# Tuning a nanobody against a thiamine-binding protein domain

The nanobody covers a mostly helical surface of a thiamine-binding protein domain-containing protein from Basidiomycota. One helix there is rich in long, charged side chains, and a second carries several alanines. Every structure and every shift in binding described here is computed, by a model that judges predicted interfaces, and none is measured.

Target sequence: MTLFAVADFCLIPMGTPSPSVGIYIAECQRVLEKMKEEGIKYEMHGYGTNLEGPFDVVSRAIEACHEAVHAMGIPRIATDIRIGTRVDKPDKEQWADGLGENERKRESVRRTLANNTQQQ

Starting nanobody: EVKLVESGGGLVQPGGSLRLSCAASGFTVSTSSVGWYRQTPGKQRDLVADILISGFLIYGDSVKGRFTISRDNTKNTVYLQMNSLKPEDTAVYYCARDELPGGEVYYYWGQGTQVTVSS

Here is the predicted structure of the unmutated complex.
């Protein structure tokens, strides 16, 4: 049984010609977009990238981002990763309603705030 | 005006080979992300192979080891060499260039070329 991973990562290229790293991050987004067909969801945000899917595919996606950025001539990369798994839920379809687990966390907060307003 | 024209499709027996060509105009293949996708009726287009701007190669899992993507900058053309073809490879193959203007993905598609793998 493959664990389902819900993650966030920030890839930091080292040895860049300038402090601007946008071109390397754009390449990572191209990699992740192509890997959606292997069973991941991603969303870039201002300080990193949400990523989720089977644990082995999530791991390969981060590795592929490293490989792509190295191919752009970057000799060293450091990546901060937060990755979570859980096994206390009943078996059910992941993404059955089209909503990813990262977005579901945001939706849960929005519903809680809306319910508090209605109860007052 | 970005244009992509696919050629090289056809009927081939299982185990056979084909080489698809994608002639590009209106942009330079050496500085773009250009790839091959395939579609069977009623399904979404699936990634087959892509060459990223960096030159990094991506292959779909079902074609790794059998297909090779390449480009010829002097002809402004991207190729897909398909070996060890299987009936499951039967599809319309599309060449595409992708852009991420403002972070959203946009594709420029060719017209497609039919590949049929059957006895």
């Amino acid at each position: 049984m493959t664990l389902f991973a819900v993650a966030d990562f920030c890839l930091i290229p080292m040895g860049t010609p300038s402090p601007s790293v946008g071109i390397y991050i754009a390449e990572c987004q191209r990699v992740l977009e192509k890997m959606k067909e292997e069973g991941i969801k991603y969303e870039m945000h201002g300080y990193g990238t949400n990523l989720e899917g089977p644990f082995d595919v999530v791991s390969r996606a981060i590795e592929a981002c490293h490989e792509a950025v190295h191919a752009m001539g970057i000799p060293r990369i450091a990546t901060d990763i937060r990755i979570g798994t859980r096994v206390d839920k009943p078996d059910k379809e992941q993404w059955a309603d089209g909503l990813g687990e990262n977005e579901r966390k945001r939706e849960s907060v929005r519903r809680t705030l809306a319910n508090n307003t209605q109860q007052q | 005006e970005v244009k992509l024209v696919e050629s090289g499709g056809g009927l081939v027996q299982p185990g056979g080979s084909l080489r698809l060509s994608c002639a590009a105009s209106g942009f330079t293949v050496s500085t773009s992300s250009v790839g091959w996708y395939r579609q069977t009726p009623g399904k979404q287009r699936d990634l087959v192979a892509d060459i990223l701007i960096s030159g990094f190669l991506i292959y779909g899992d079902s074609v790794k080891g059998r297909f090779t993507i390449s480009r010829d900058n002097t002809k402004n053309t991207v190729y897909l060499q398909m070996n060890s073809l299987k009936p499951e490879d039967t599809a319309v193959y599309y060449c595409a260039r992708d852009e991420l203007p403002g972070g959203e993905v946009y594709y420029y598609w060719g017209q497609g070329t039919q590949v049929t793998v059957s006895s």

Residues are numbered sequentially along each chain, without an antibody numbering scheme. All replacements are in the binder, whose recognition loops are CDR1, CDR2 and CDR3. Each variant is made from the running best, initially the starting nanobody, and compared with it.

## Leu52Asp/Phe56Thr

In CDR2, Leu52 rests against target Glu27 and Arg30, and Phe56 against target Glu67 and Ala68. What happens when both become polar?

Predicted affinity is lower, and no reliable binding pose emerges. Both replacements remove nonpolar surface, and the aspartate may also be repelled by target Glu27.

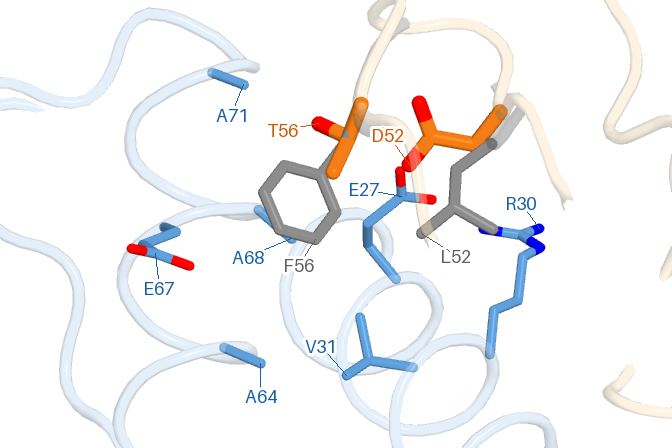
Leu52Asp/Phe56Thr on the earlier design's pose, with old side chains gray, new ones orange, and target residues, including Glu27, Arg30 and Ala68, blue. Throughout, dashed lines are the polar contacts of just the one model drawn; the description keeps to bonds found in a majority of the models.

## Leu52Lys

Leu52 lies against both an acid and a base, target Glu27 and Arg30. How does a positive charge fare there?

The replacement is computed to be unfavorable, and the binder's placement becomes uncertain. Repulsion from target Arg30 is possible, though the site may simply prefer an uncharged side chain.

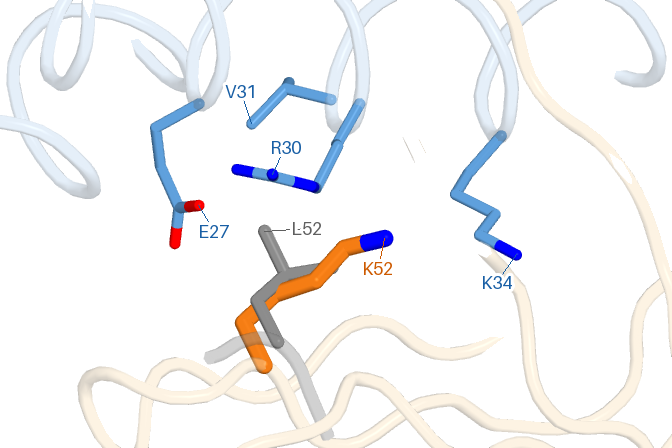
Leu52Lys overlaid on the earlier pose, among target Glu27, Arg30, Val31 and Lys34.

## Ile53Asn/Tyr107Asp

Ile53 in CDR2 only grazes target Glu27 and Arg30, as Tyr107 in CDR3 does target Lys34. What do an amide and an acid do in their places?

They give a lower predicted affinity, with no dependable pose. Such faint original contacts do not explain the loss, and the starting nanobody remains the running best.

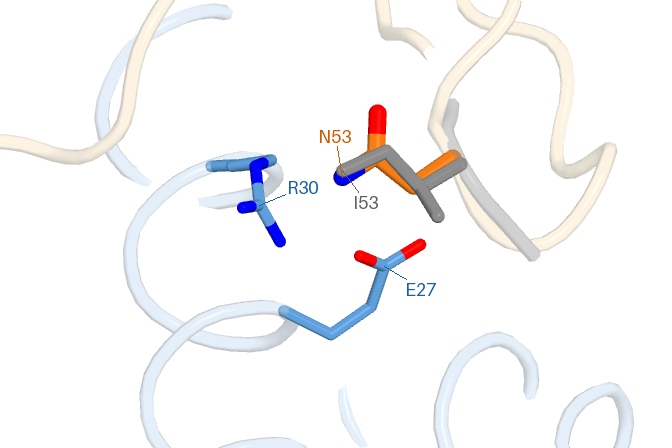
Ile53Asn beside target Glu27 and Arg30.

## Val34Leu/Asp50Gly

Binder Val34 in CDR1 has no steady contact, while Asp50 in CDR2 lies against target Lys34 and forms a salt bridge with it. What follows from enlarging the first and removing the second's side chain?

Predicted affinity is higher, and this variant becomes the running best. Gly50 hardly reaches target Lys34, but Leu34 makes a backbone hydrogen bond to it. That lysine also gains a hydrogen bond from binder Ser33 and contact with Leu52, while losing its bond to Tyr37. Binder Ile53 settles against target Arg30. A reseating of the loops may outweigh the lost salt bridge, though neither replacement can be credited alone.

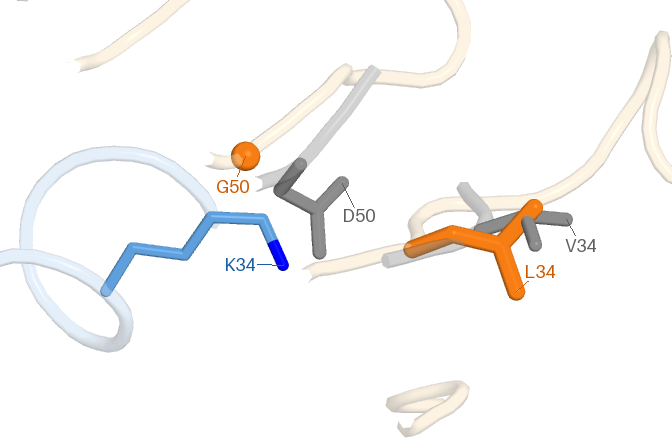
Val34Leu/Asp50Gly around target Lys34.

## Ser33Thr/Asp98Tyr

Binder Ser33 hydrogen-bonds to target Lys34, and Asp98 in CDR3 forms a salt bridge with it. How does the interface respond to larger, neutral residues?

Predicted affinity is far lower, and the complex cannot be placed with confidence. With Asp50 already gone, the lysine would lose its remaining salt bridge, and added bulk may crowd it.

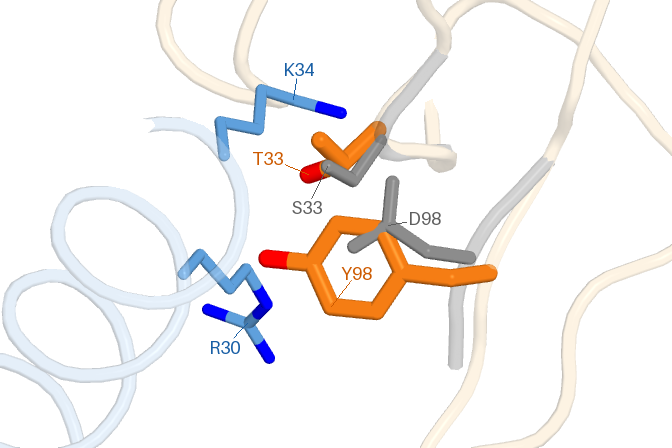
Ser33Thr/Asp98Tyr set on the earlier pose, near target Arg30 and Lys34.

## Ser54Met/Val105Lys

Ser54 in CDR2 hydrogen-bonds to target Glu27 through backbone and side chain, and Val105 in CDR3 touches target Glu33. What do longer side chains bring?

The pair is computed to be strongly unfavorable, leaving no trustworthy pose. Methionine lacks serine's hydroxyl and needs more room, costs that any attraction between the new lysine and target Glu33 may be unable to repay.

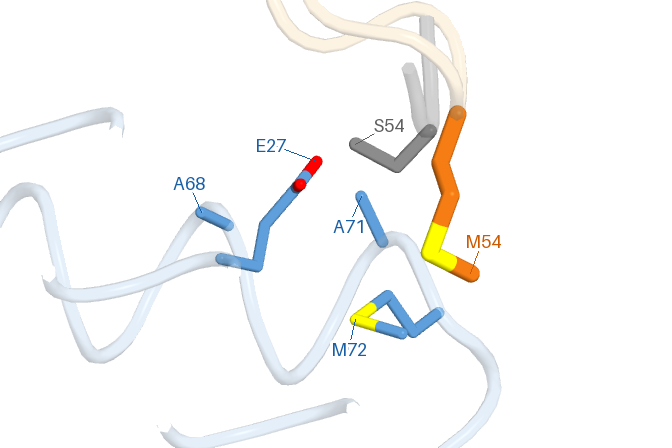
Ser54Met on the earlier pose, with target Glu27, Ala68, Ala71 and Met72.

## Ile53Val

Ile53 now leans on target Arg30. What is the effect of trimming it by one carbon?

The replacement is computed to be favorable and is carried forward. Val53 keeps the arginine contact and adds a backbone hydrogen bond to target Glu27. Binder Ser54 now also presses against that glutamate, and framework Leu47 against target Glu37. The shorter branched side chain probably lets the loop sit closer to the helix.

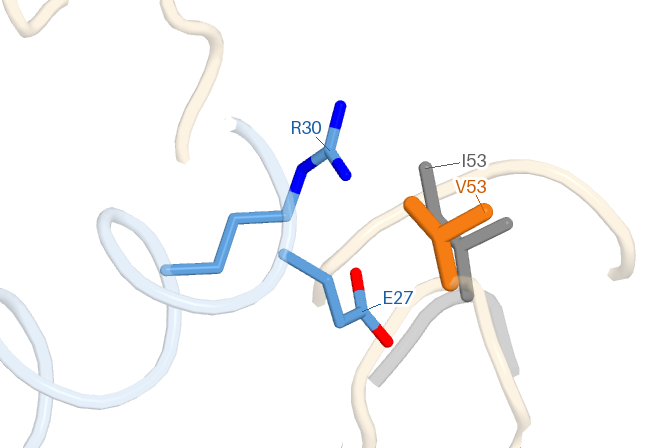
Ile53Val next to target Glu27 and Arg30.

## Leu100Val/Pro101Ile/Val105Phe

In CDR3, Leu100 meets target Gln29, Pro101 has no steady partner, and Val105 meets target Glu33. What comes of redistributing this nonpolar bulk?

Predicted affinity is much lower, and no pose is convincing. Shortening residue 100, freeing the backbone at 101 or enlarging 105 could each disturb the loop, and this variant cannot separate them.

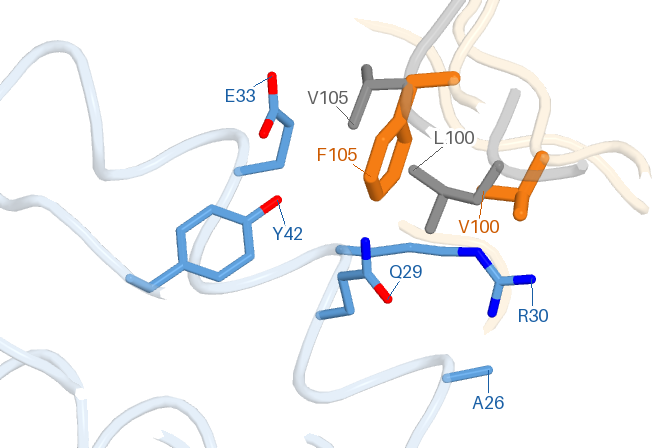
Leu100Val and Val105Phe placed on the earlier pose, near target Ala26, Gln29, Arg30 and Glu33.

## Gly50Asp/Leu57Ile/Val105Phe

Gly50 only brushes target Lys34, Leu57 in CDR2 makes no steady contact, and Val105 touches target Glu33. How do an acid, an isomer and an aromatic ring perform together?

Predicted affinity is higher, and all three enter the running best. Phe105 spreads across target Gln29, Arg30 and Glu33, Asp50 recovers its packing and salt bridge with target Lys34, and Ile57 has no steady partner.

Elsewhere, binder Tyr37 takes over from Ser33 in bonding to that lysine, and Leu100 reaches target Ala26. Binder Leu47 trades packing for a backbone hydrogen bond with target Glu37, while Asp61 loses a salt bridge to target Arg60. The ring plausibly helps by covering the hydrocarbon stems of polar side chains, but its share is not isolated here.

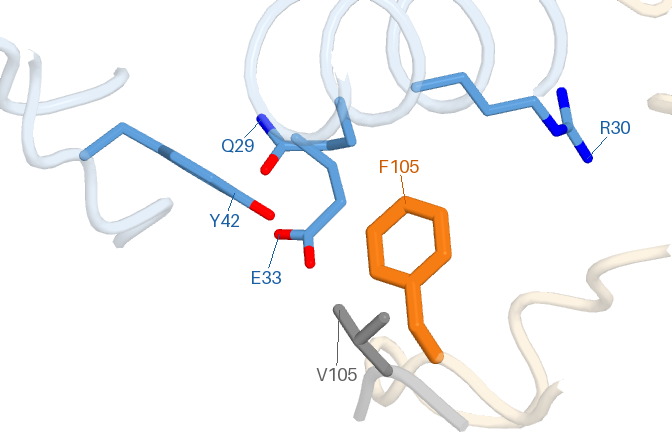
Val105Phe with target Gln29, Arg30, Glu33 and Tyr42.

## Val53Ile/Leu100Val

Val53 touches target Arg30 and has a backbone hydrogen bond to target Glu27, while Leu100 covers target Ala26 and Gln29. What if the first gains a carbon and the second loses one?

The exchange is computed to be unfavorable. Ile53 keeps the same contacts, but Val100 has no steady ones, and binder Leu52 slips off target Lys34. Lost reach at 100 is a likely cause, and the earlier preference for valine at 53 suggests that both replacements contribute.

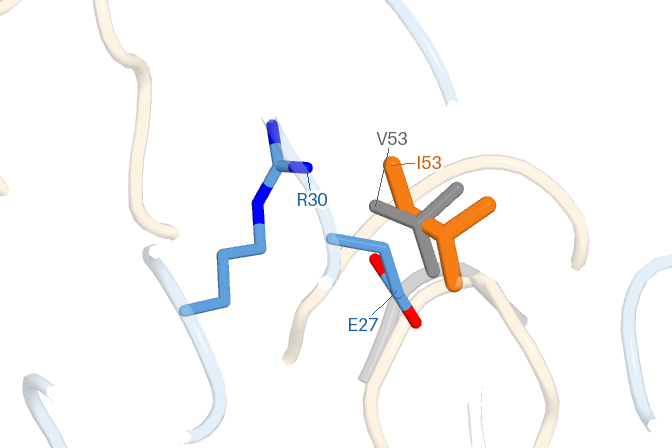
Val53Ile alongside target Glu27 and Arg30.

## Leu52His/Phe56Tyr

Leu52 nestles among target Glu27, Arg30, Val31 and Lys34, and Phe56 covers target Ala64, Glu67 and Ala68. How do rings bearing polar groups compare?

Predicted affinity is far lower, with the binding geometry left unresolved. Burying polar atoms beside the target's valine and alanines may strip them of water without supplying new partners.

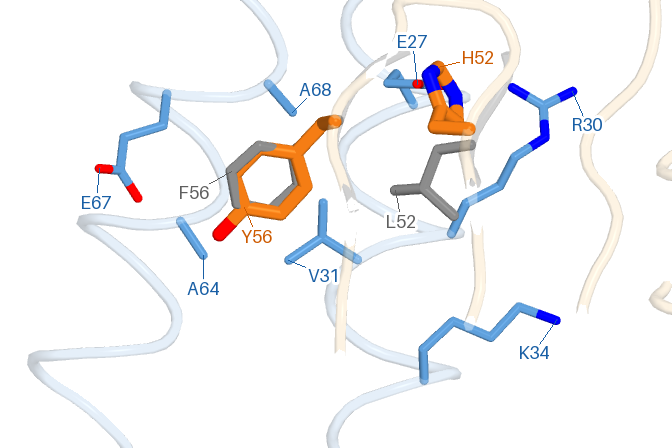
Leu52His/Phe56Tyr superimposed on the earlier pose, near target Arg30, Val31, Ala64 and Ala68.

## Asp50Ser

Asp50 both touches target Lys34 and pairs with its charge. What is that charge worth?

Predicted affinity is essentially unchanged, and the running best keeps Asp50. Ser50 still lies against the lysine, without the salt bridge. The bridge seems to add little, perhaps because its attraction only just repays the cost of taking aspartate out of water.

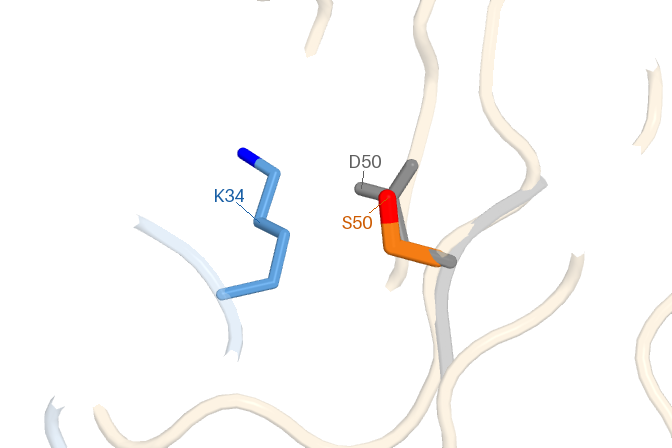
Asp50Ser beside target Lys34.

## Phe56Val/Pro101Ile/Phe105Val

Phe56 spans target Ala64, Glu67 and Ala68, Phe105 spans target Gln29, Arg30 and Glu33, and Pro101 has no steady contact. What happens when both rings become valines and the proline becomes isoleucine?

This variant has a lower predicted affinity. Val56 retains only target Ala68, Val105 only target Glu33, and Ile101 finds no lasting partner. Binder Leu47 and Ile58 also lose contact with target Lys34 and Val31, respectively. Valine appears too short to cover either patch.

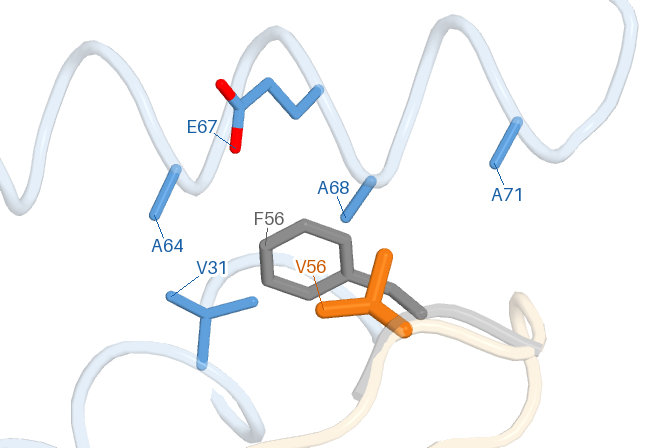
Phe56Val with target Val31, Ala64, Glu67, Ala68 and Ala71.

## Phe56Ile/Pro101Ile

Phe56 again starts on target Ala64, Glu67 and Ala68, and Pro101 without a steady contact. What does isoleucine do at both positions?

The pair is computed to be favorable and joins the running best. Ile56 lies on target Glu67, Ala68 and Ala71, and binder Ser54 gains contact with target Ala68. Ile101 still has no steady partner, so a better fit at 56 is the simpler explanation, although an effect of 101 on loop shape remains possible.

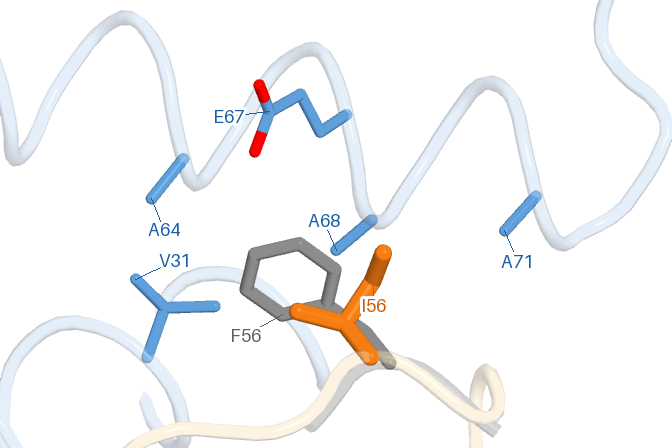
Phe56Ile among target Ala64, Glu67, Ala68 and Ala71.

## Leu52Pro/Val53Ile

Leu52 sits against target Arg30, Val31 and Lys34, while Val53 touches target Arg30 and makes a backbone hydrogen bond to target Glu27. How does CDR2 take a proline followed by an isoleucine?

Predicted affinity is much lower, and no clear pose results. Proline has less reach than leucine and restricts the backbone, which may distort the stretch that bonds to the glutamate. Isoleucine may add to the cost.

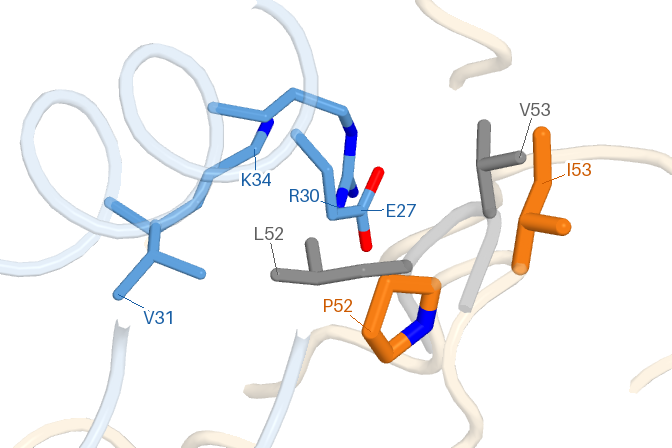
Leu52Pro/Val53Ile near target Glu27, Arg30, Val31 and Lys34.

## Val53Ile/Ser54Thr

Both residues hydrogen-bond to target Glu27. Val53 also touches target Arg30, and Ser54 fits against target Glu27, Ala68 and Met72. What difference does one extra carbon on each make?

The change is computed to be highly unfavorable, and the binder has no reliable placement. Threonine keeps a hydroxyl, so crowding is a reasonable guess, although its effect cannot be separated from that of Ile53.

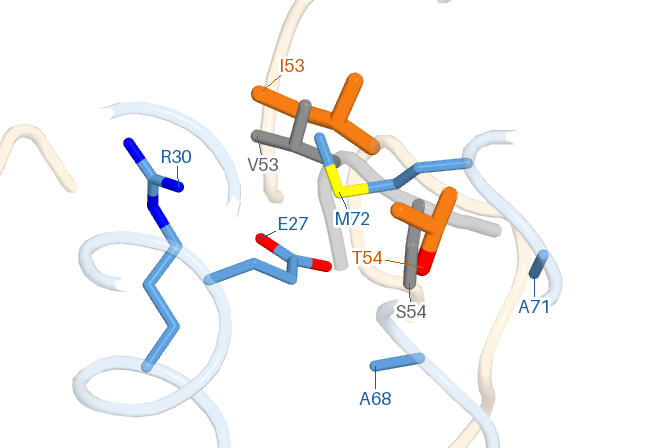
Val53Ile/Ser54Thr on the earlier pose, with target Glu27, Arg30, Ala68 and Met72.

## Leu52His/Leu100Ser

Leu52 contacts target Arg30, Val31 and Lys34, and Leu100 contacts target Ala26 and Gln29. What results from making both leucines polar?

Predicted affinity is far lower, without a pose firm enough to inspect. The likely cost is lost nonpolar packing in both loops, consistent with the other variants that replace either leucine.

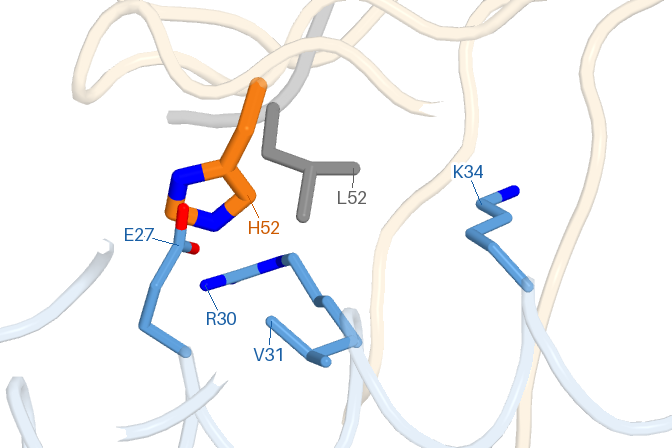
Leu52His overlaid on the earlier pose, among target Glu27, Arg30, Val31 and Lys34.

## Phe105Val

Phe105 lies across target Gln29, Arg30 and Glu33. What happens when it alone returns to valine?

The reversal is computed to be unfavorable. Val105 reaches only target Glu33, and binder Tyr107 loses a hydrogen bond to target Lys34. The ring's broad coverage therefore seems useful, which suggests that the loss with Leu100Val/Pro101Ile/Val105Phe arises from its companions or its context.

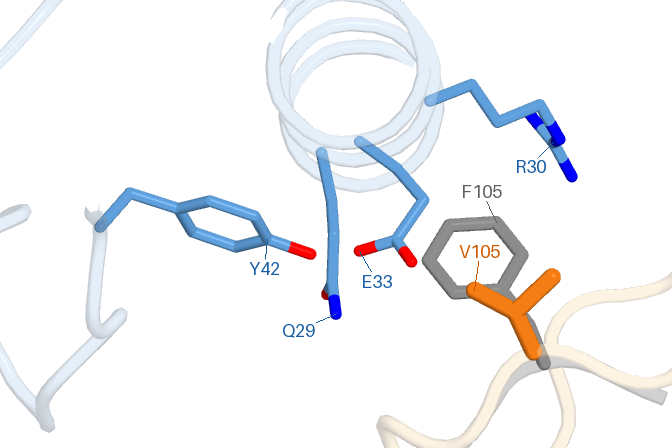
Phe105Val beside target Gln29, Arg30, Glu33 and Tyr42.

## Val53Lys/Phe105His

Val53 makes a backbone hydrogen bond to target Glu27 and touches target Arg30, while Phe105 covers target Gln29, Arg30 and Glu33. How do a positive charge and a polar ring fare near these glutamates?

The variant's predicted affinity is much lower, and its pose is uncertain. Lysine may crowd the site or be repelled by target Arg30, and histidine offers less nonpolar surface than phenylalanine.

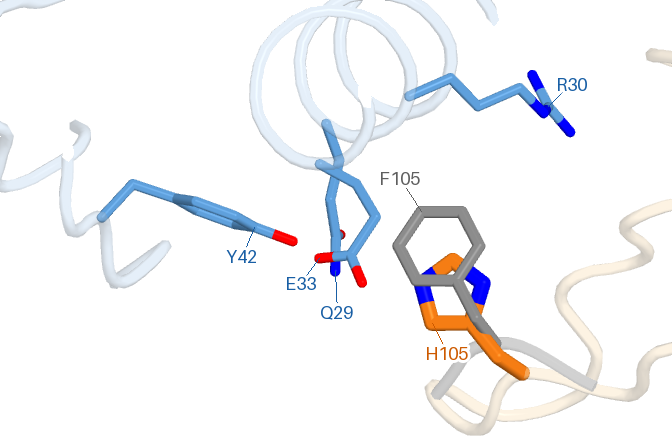
Phe105His set on the earlier pose, near target Gln29, Arg30, Glu33 and Tyr42.

## What this target wants from a binder

The best design overall is the one reached with Phe56Ile/Pro101Ile. It differs from the start by Val34Leu/Ile53Val/Phe56Ile/Leu57Ile/Pro101Ile/Val105Phe, with position 50 back at aspartate. Its predicted affinity is far higher than the starting nanobody's, and its interface is modelled with moderate confidence.

Final nanobody: EVKLVESGGGLVQPGGSLRLSCAASGFTVSTSSLGWYRQTPGKQRDLVADILVSGIIIYGDSVKGRFTISRDNTKNTVYLQMNSLKPEDTAVYYCARDELIGGEFYYYWGQGTQVTVSS

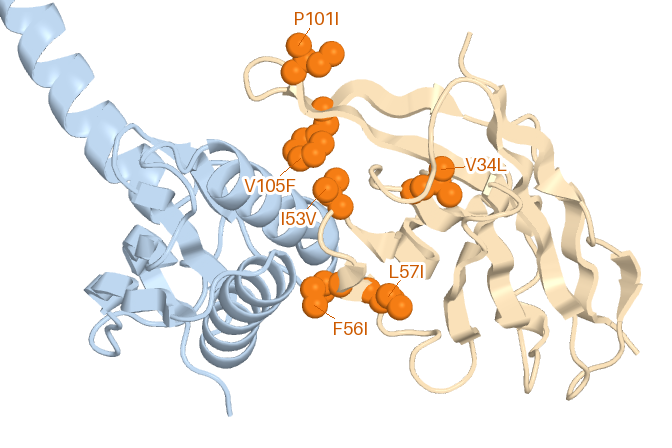
The whole final complex, with the target pale blue, the binder pale orange, and side chains that differ from the start as orange spheres.

Although this surface is highly charged, the predictions favor well-fitted nonpolar side chains over much of it. In CDR2 they favor Leu52 against target Arg30, Val31 and Lys34, followed by a compact Val53 and a small Ser54, both hydrogen-bonded to target Glu27. Ile56 appears to suit the alanine-rich helix, though it is tested only together with Ile101. In CDR3 they favor leucine's reach at 100 and phenylalanine's breadth at 105. The cleanest support is for Leu52, Val53 and Phe105, each tested by a single replacement.

Target Lys34 is the polar hub of the model, held by binder Tyr37, Asp50, Asp98 and Tyr107. The acid at 98 seems worth keeping, whereas serine serves about as well as aspartate at 50. The predictions disfavor variants with charged, polar or proline residues at 52, extra bulk at 53 and 54, or short or polar side chains at 56, 100 and 105, though most of that evidence comes from combined replacements.